Biochemist: The target is a cupin domain-containing protein: MTFQCTIPAVPTVQHDDATARITRWDFRPGAATGWHRHDWPYFVIMLTDGILRVHNGTEVNDVPLSAGQSYRRPSGIEHDVMNGSQHPIAFVEIEVKKPEAL

The starting antibody Fv is: VH: DVKLQESGGGSVKLGGSLKLSCVVSGFTFSHYWMSWVRQTPEKRLELVAVIDDDGSDTYYPDNVKGRFTISRDNAENTLYLQMSSLKSEDTALYYCARAVFNIDFLAYWGQGTSVTVSS VL: DIQLTQSPASLAVSLGQRATISCRASQSLPGGRRLYVHWYQHKPGQPPKLLIKYTSQLQSGVPARFSGSGSGTDFTLNIHPVEEEDTATYYCQHSEGYTLTFGGGTKLEIK

Predicted starting complex, target first:
Amino acid sequence: MTFQCTIPAVPTVQHDDATARITRWDFRPGAATGWHRHDWPYFVIMLTDGILRVHNGTEVNDVPLSAGQSYRRPSGIEHDVMNGSQHPIAFVEIEVKKPEAL
Amino acid sequence: DVKLQESGGGSVKLGGSLKLSCVVSGFTFSHYWMSWVRQTPEKRLELVAVIDDDGSDTYYPDNVKGRFTISRDNAENTLYLQMSSLKSEDTALYYCARAVFNIDFLAYWGQGTSVTVSS
Amino acid sequence: DIQLTQSPASLAVSLGQRATISCRASQSLPGGRRLYVHWYQHKPGQPPKLLIKYTSQLQSGVPARFSGSGSGTDFTLNIHPVEEEDTATYYCQHSEGYTLTFGGGTKLEIK
Repeated sequence: MTFQCTIPAVPTVQHDDATARITRWDFRPGAATGWHRHDWPYFVIMLTDGILRVHNGTEVNDVPLSAGQSYRRPSGIEHDVMNGSQHPIAFVEIEVKKPEAL
Repeated sequence: DVKLQESGGGSVKLGGSLKLSCVVSGFTFSHYWMSWVRQTPEKRLELVAVIDDDGSDTYYPDNVKGRFTISRDNAENTLYLQMSSLKSEDTALYYCARAVFNIDFLAYWGQGTSVTVSS
Repeated sequence: DIQLTQSPASLAVSLGQRATISCRASQSLPGGRRLYVHWYQHKPGQPPKLLIKYTSQLQSGVPARFSGSGSGTDFTLNIHPVEEEDTATYYCQHSEGYTLTFGGGTKLEIK
């Protein structure tokens, strides 16, 4: 089950080559990425404080994160991500297409 | 739906070894960090080991580091704990648990398997 | 390392009354980062059960009579009204990096 009747989060691709893709995501309150699958392992680095509301298909979790906090996820993750805060949030997403080359 | 089932506990003498297993189902095992947590006879809960989603990174508290090894077989949906040089303070009920995201909290736990270390 | 101290070690509460369990962290996180605790219920013969995550978020399937609050280094689990099935030991927990720390536990009995 995905989030319904949401406004879209705004992706800005900052880099995309054979080794990695770097995307900045900007979320107004209540904005969401929509359901998507990650074909590569990826890192997220928070640019702002905020709550990421994450729907993984069976569960919804509100994850509070601080600016500068980062995390890694494996390839194959499928989810929908929404801004669960009452203020805008942003993060950078780094997808690693060639882990061996890094 | 999510199921975690530990096995391999039992009685063992001081200095002995024991290998615990945890078979999981109801989720994509390779997407989750896993942990072993034990409850001592004094009813304290203690982290024993953590392993990331592909097994490339592990963590052990000092009191088990060098004696215990956490591992996983993602193809067989099984988490392991190899225990060596066992001490009396290792007597506990050992739980396998699934973390959410990194290891902020543990939402899913198995039933536990009992380990008794005797002289 | 942050240690968690729970109080009281045990308490007995009459059916229908309020149980209040405290958890105190030994120090705050650097850089003004917010410390969160999570709460578990543990009954003999059952695995621990997550009740509250990130200090105040009720876990799915947990009755609303459980609630959590706190900030800084001081945190509270409240159970109101207390019911017979609430007889258990309750643990607070926090994590930082790979370090996962539990409080010493609080035993709740219904008198």

Where do they meet?

Structural biologist: Along the target's strands and loops from Asn56 to Ser66 and Tyr71 to Ile77. Antibody residues carry H: or L:, numbered sequentially along each chain; unprefixed residues are the target's. All structures and binding effects here are computed, not measured.

Biochemist: L:Arg33, in CDR-L1, has no stable contact. Is lysine in its place a predicted improvement?

Structural biologist: No, roughly equal. The lysine grazes Ser66, and keeping the charge at this peripheral position probably changes little.

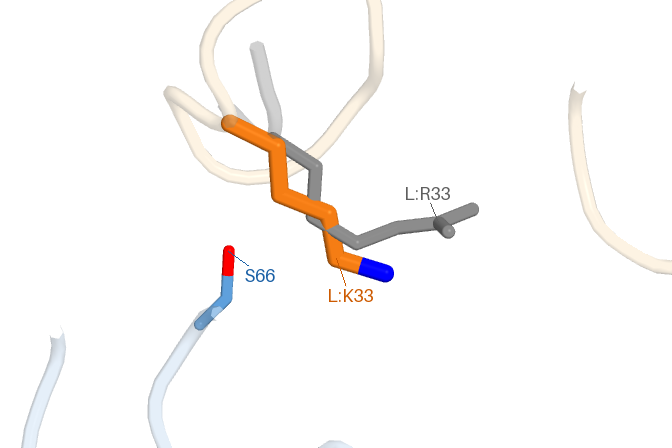
Lysine in place of L:Arg33 near Ser66, with the old side chain gray, the new orange and target residues blue. Here and below, any dashes link polar atoms that lie close in one sampled model; some don't hold up in repeat predictions, and the text doesn't count them.

Biochemist: Next come tryptophan in place of H:Arg98, leucine in place of H:Asn102 and arginine in place of L:Tyr54. H:Arg98 grazes Glu59, H:Asn102 skims Tyr71 through Arg73, and L:Tyr54 rests on Val63 and Pro64. Is tighter binding expected?

Structural biologist: No, far weaker. No reliable pose emerges, so the contacts cannot tell us which mutation matters.

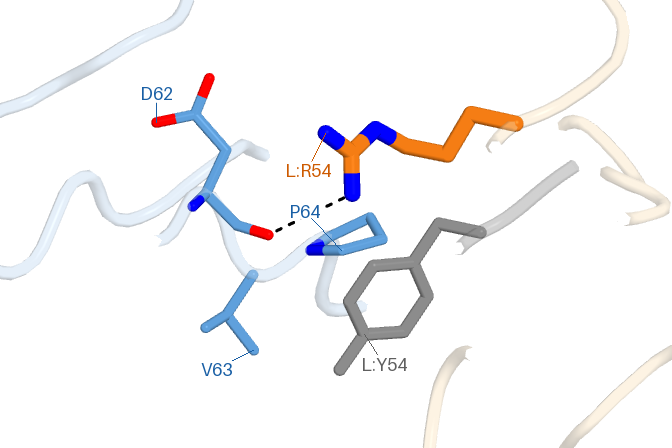
Arginine in place of L:Tyr54, with Asp62, Val63 and Pro64.

Biochemist: H:Asp53 forms a salt bridge with Arg72 and lies against Pro74. Does lysine in its place undermine predicted binding?

Structural biologist: Yes, severely, leaving no trustworthy pose. Reversing the charge presumably turns attraction to Arg72 into repulsion.

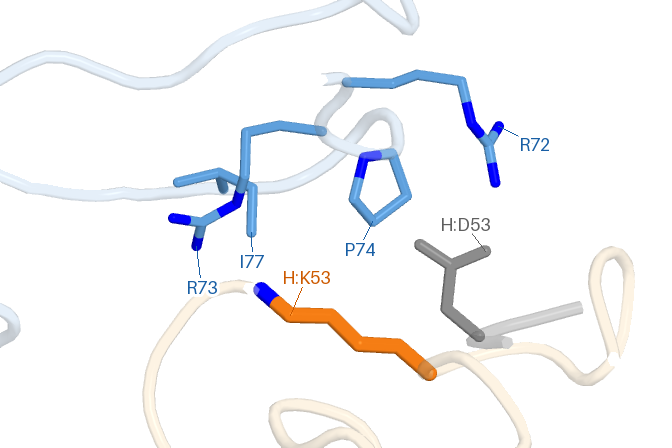
Lysine in place of H:Asp53, with Arg72, Arg73, Pro74 and Ile77.

Biochemist: H:His31 sits against Pro74, Gly76 and Ile77. Is phenylalanine in its place a predicted improvement?

Structural biologist: Yes, and it carries forward. It covers Gly76 and Ile77 and makes a backbone hydrogen bond with Arg73. A ring may suit this nonpolar patch.

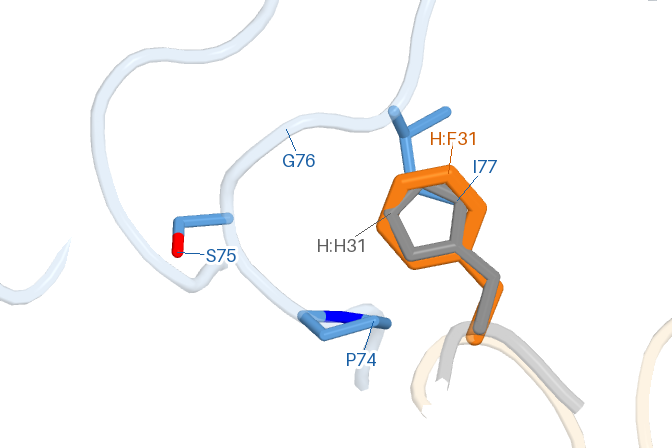
Phenylalanine in place of H:His31, with Pro74 through Ile77.

Biochemist: Now take leucine in place of that H:Phe31, phenylalanine in place of H:Tyr108, which hydrogen-bonds to Glu59, and aspartate in place of L:Tyr54, on Val63 and Pro64. Should the antibody stick better?

Structural biologist: No, predicted binding is much worse, and the pose shifts. H:Leu31 keeps the Arg73 bond but moves onto Asn56, H:Phe108 lacks the hydroxyl for Glu59, and L:Asp54 retains only Pro64. H:Tyr32 gains hydrogen bonds, apparently too little to offset losing the H:Asp53 salt bridge and the light chain's bonds to Asn61 and Asp62.

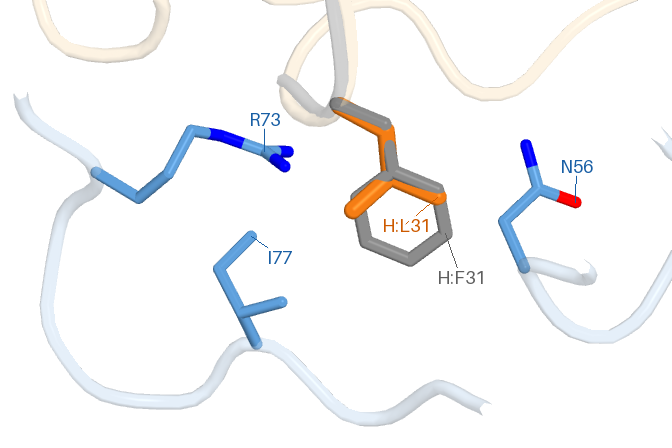
Leucine in place of H:Phe31, with Asn56, Arg73 and Ile77, the old binder overlaid on the new pose.

Biochemist: H:Ser30 just brushes Pro74. Does tryptophan in its place undermine the best design so far?

Structural biologist: Yes, badly, by prediction. It only skims Gly76 and Ile77, while the pose shifts, H:Phe31 leaves Gly76 and H:Tyr108 loses Glu59. The bulky ring probably doesn't fit.

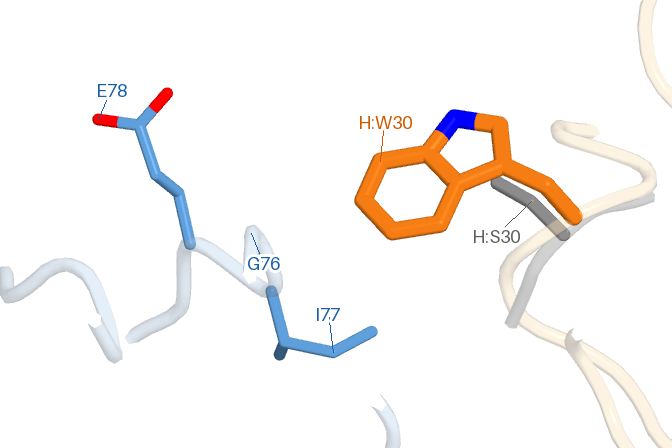
Tryptophan in place of H:Ser30, with Gly76, Ile77 and Glu78, the old binder overlaid on the new pose.

Biochemist: What about glutamate in place of H:Asp57, serine in place of H:Ala99 and aspartate in place of L:Glu96? None of the originals holds a target contact. Is that a predicted improvement?

Structural biologist: Yes, and all three carry forward. They make no stable contacts either, but H:Asn102 now hydrogen-bonds to Arg73 and the backbone of Arg72. CDR-H3 may settle differently, though no single mutation can take the credit.

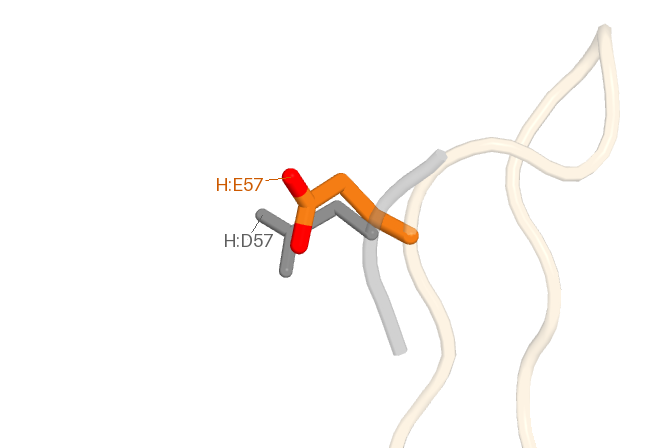
Glutamate in place of H:Asp57, with no target residue close enough to draw.

Biochemist: H:Phe105 has no lasting target contact. Does alanine in its place strengthen predicted binding?

Structural biologist: No, it stays about level, so the mutation is dropped. The alanine makes no contact. H:Asp54 gains a salt bridge with Arg72, perhaps offsetting the lost bonds from H:Asn102 to Arg72 and H:Tyr108 to Glu59.

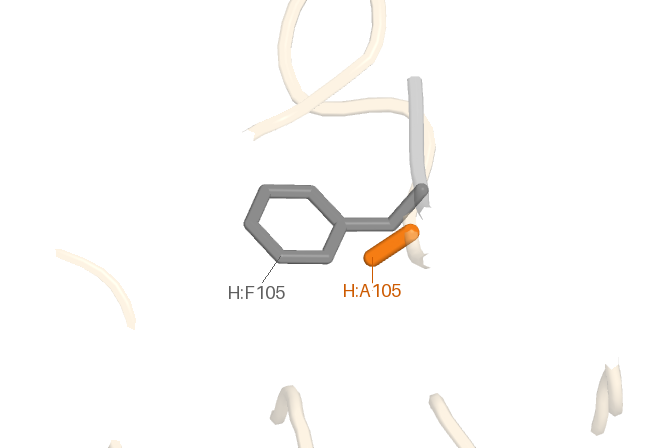
Alanine in place of H:Phe105, with no target residue in range.

Biochemist: Consider valine in place of H:Phe31, aspartate in place of H:Tyr108 and glutamine in place of L:Arg33. The originals meet Arg73, Gly76 and Ile77; Glu59; and, faintly, Ser66. Does this round undermine binding?

Structural biologist: Yes, the prediction worsens. H:Val31 touches Pro74 and Ile77 but loses the Arg73 bond, and the other two hold no contact. Aspartate might repel Glu59, but its effect isn't isolated.

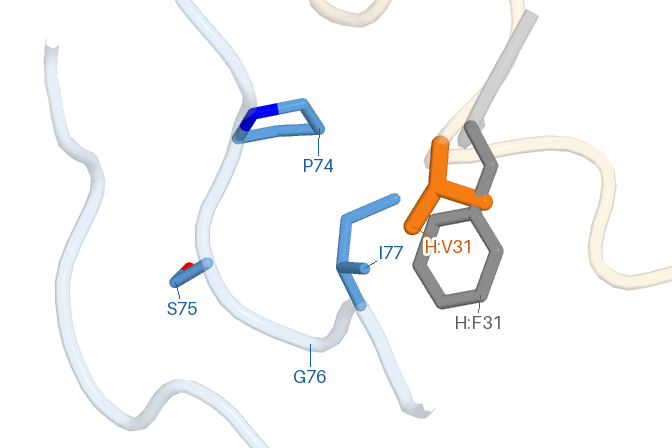
Valine in place of H:Phe31, with Pro74 through Ile77.

Biochemist: With L:Arg33 now grazing Ser66, is lysine in its place a predicted improvement on the best design so far?

Structural biologist: No, roughly equal again. Lysine grazes Ser66 too, so the two seem interchangeable.

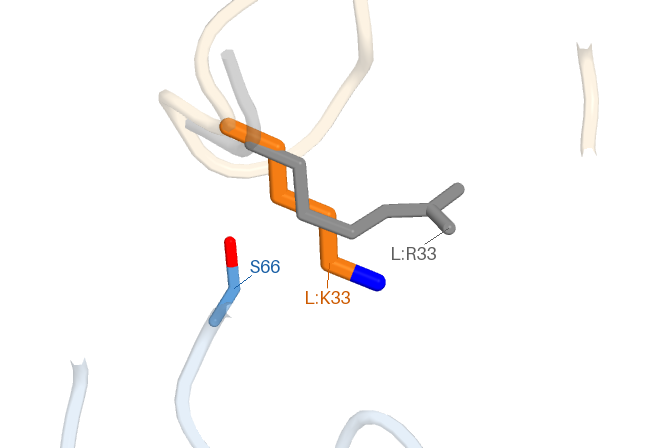
Lysine in place of L:Arg33, beside Ser66.

Biochemist: Next are aspartate in place of H:Asn102, bonded to Arg72 and Arg73; lysine in place of L:Arg34, which has no stable contact; and histidine in place of L:Tyr54, on Pro64. Is binding expected to tighten?

Structural biologist: No, to weaken. L:His54 keeps Pro64 and adds a bond to the Asp62 backbone, and L:Lys34 stays out of contact. H:Asp102 loses both hydrogen bonds, a plausible cause: despite the nearby arginines, an acid finds no partner here.

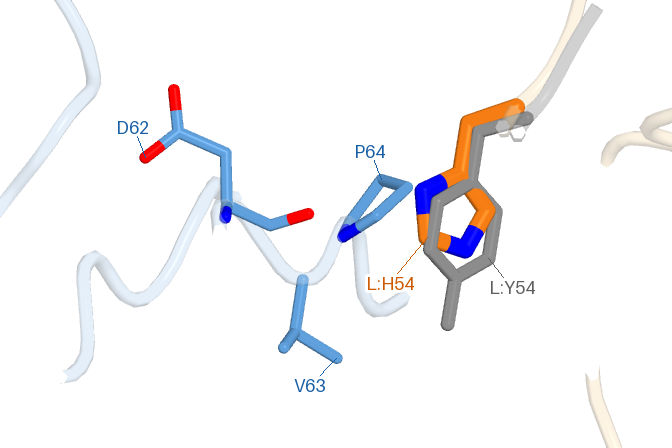
Histidine in place of L:Tyr54, with Asp62, Val63 and Pro64.

Biochemist: L:Pro30 doesn't engage the target. Does glycine in its place undermine predicted binding?

Structural biologist: No, it keeps pace, though the proline stays. Glycine makes no contact either. H:Asn102 loses its Arg72 bond, which therefore seems dispensable on its own.

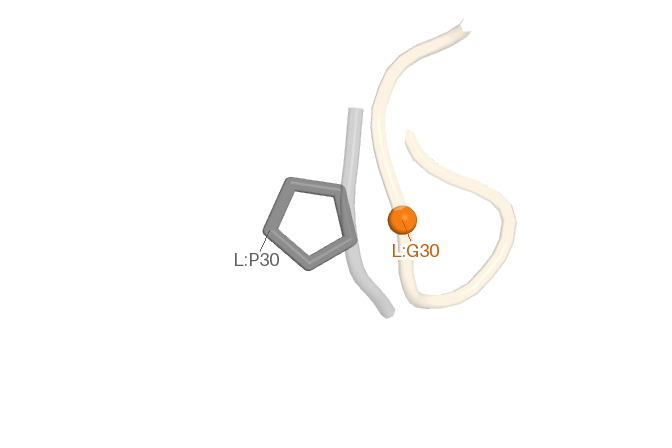
Glycine in place of L:Pro30, with no target residue in range.

Biochemist: H:Asp52 pairs with Arg72, H:Tyr108 bonds to Glu59, and L:Tyr36 rests on Pro64. Are valine in place of each heavy-chain residue and alanine in place of L:Tyr36 a predicted improvement?

Structural biologist: No, a large step backward. H:Val52 merely brushes Arg72, the other two lose contact, and both H:Asn102 bonds disappear. Small nonpolar side chains likely cannot replace a charge, a hydroxyl and a ring.

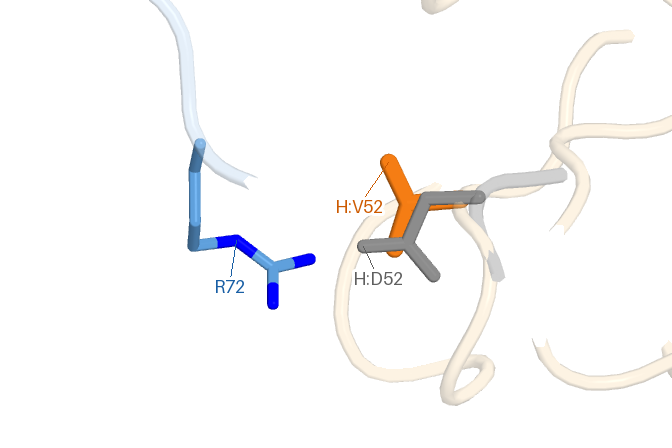
Valine in place of H:Asp52, beside Arg72.

Biochemist: L:Gln57 hydrogen-bonds to the Asp62 backbone. Should tyrosine in its place make the antibody stick better?

Structural biologist: No, predicted binding falls sharply. Tyrosine loses that bond and only grazes Ile51, and both H:Asn102 bonds go too. The slim, flexible amide probably reaches the strand where a rigid ring cannot.

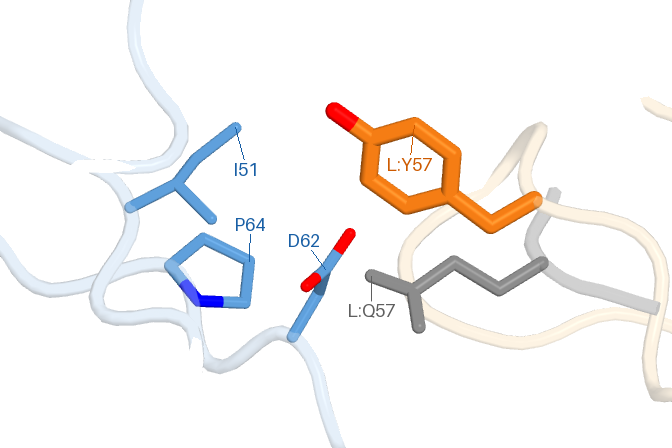
Tyrosine in place of L:Gln57, with Ile51, Asp62 and Pro64.

Biochemist: H:Ser56 has no persistent contact. Does tyrosine in its place undermine the best design so far?

Structural biologist: No, it is predicted to keep pace, and isn't retained. The ring finds no partner, so there seems to be room but nothing gained.

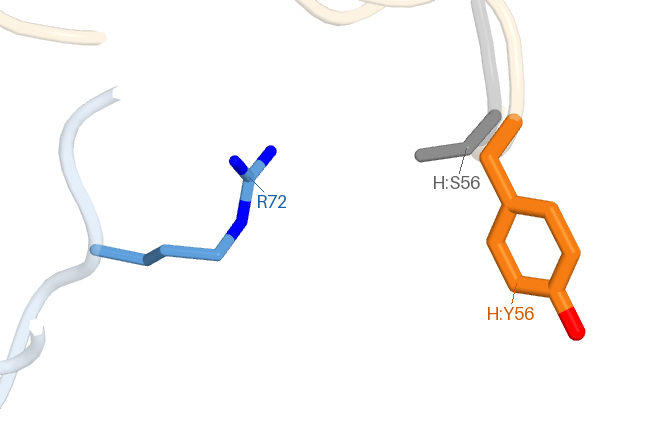
Tyrosine in place of H:Ser56, near Arg72.

Biochemist: Take aspartate in place of H:Glu57, lysine in place of L:Arg33 and proline in place of L:Val37. Of the originals, only L:Arg33 reaches the target, brushing Ser66. A predicted improvement?

Structural biologist: No, a step backward. Their contacts are unchanged, yet H:Asn102 loses both bonds. Lysine alone was neutral, which suggests an indirect effect of the reversion to aspartate, the proline or both.

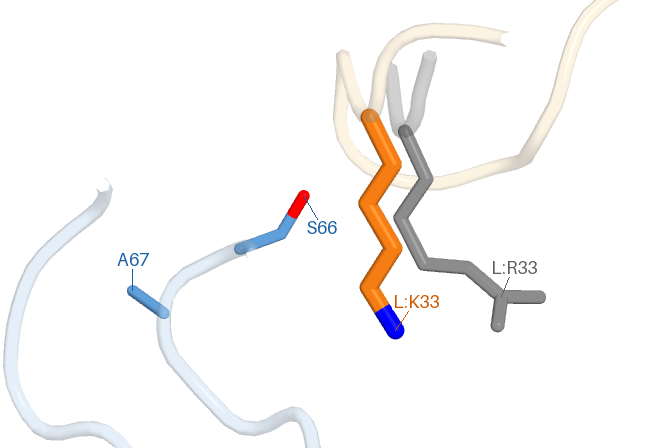
Lysine in place of L:Arg33, with Ser66 and Ala67.

Biochemist: H:Phe31 covers Gly76 and Ile77 and bonds with Arg73. Is histidine back in its place expected to tighten binding?

Structural biologist: No, it stays about where it was, so phenylalanine remains. Histidine keeps the packing without the hydrogen bond. The contacts don't explain why phenylalanine's earlier advantage fades here.

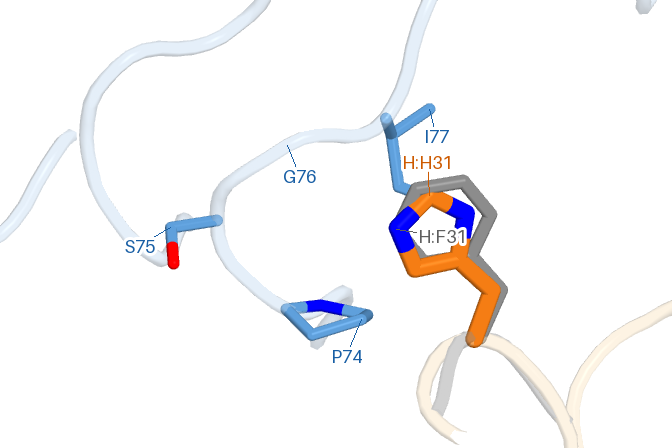
Histidine in place of H:Phe31, with Pro74 through Ile77.

Biochemist: Which design comes out best overall?

Structural biologist: The one with H:Phe31, H:Glu57, H:Ser99 and L:Asp96, predicted to bind better than the start, with a confidently modelled interface: VH: DVKLQESGGGSVKLGGSLKLSCVVSGFTFSFYWMSWVRQTPEKRLELVAVIDDDGSETYYPDNVKGRFTISRDNAENTLYLQMSSLKSEDTALYYCARSVFNIDFLAYWGQGTSVTVSS VL: DIQLTQSPASLAVSLGQRATISCRASQSLPGGRRLYVHWYQHKPGQPPKLLIKYTSQLQSGVPARFSGSGSGTDFTLNIHPVEEEDTATYYCQHSDGYTLTFGGGTKLEIK

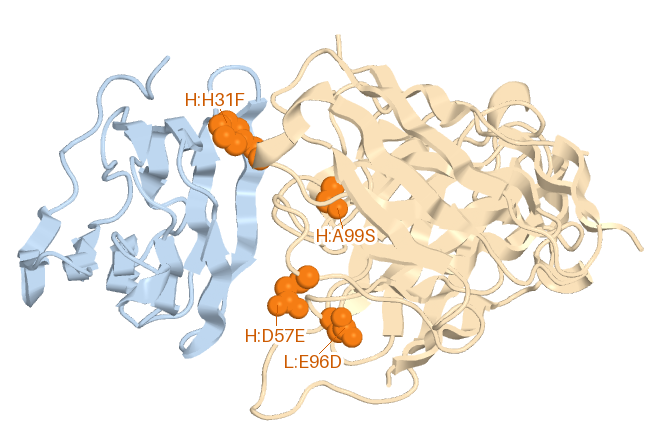
The final complex, target pale blue and binder pale orange, with side chains that differ from the start as orange spheres.

Biochemist: So what does this target want from a binder?

Structural biologist: The predictions favor acids facing Arg72, at H:Asp52 and H:Asp53, and a ring at H:31 over Gly76 and Ile77, either phenylalanine or histidine in the final background. They also favor neutral hydrogen-bonding side chains: L:Gln57 for the Asp62 backbone, H:Asn102 for Arg72 and Arg73, and H:Tyr108 for Glu59. L:Tyr36 and L:Tyr54 cover Pro64. Of these, only H:31, H:53 and L:57 were changed alone, so the rest are less certain.

Three contacting residues were never varied: H:Phe101 on Val63 and Tyr71, and H:Val100 and L:Lys53 at Asn61. Residues outside the interface can matter too, perhaps by positioning H:Asn102. The predictions argue against positive charge at H:53, a bulky ring at H:30 or L:57, and stripping several contacting side chains at once.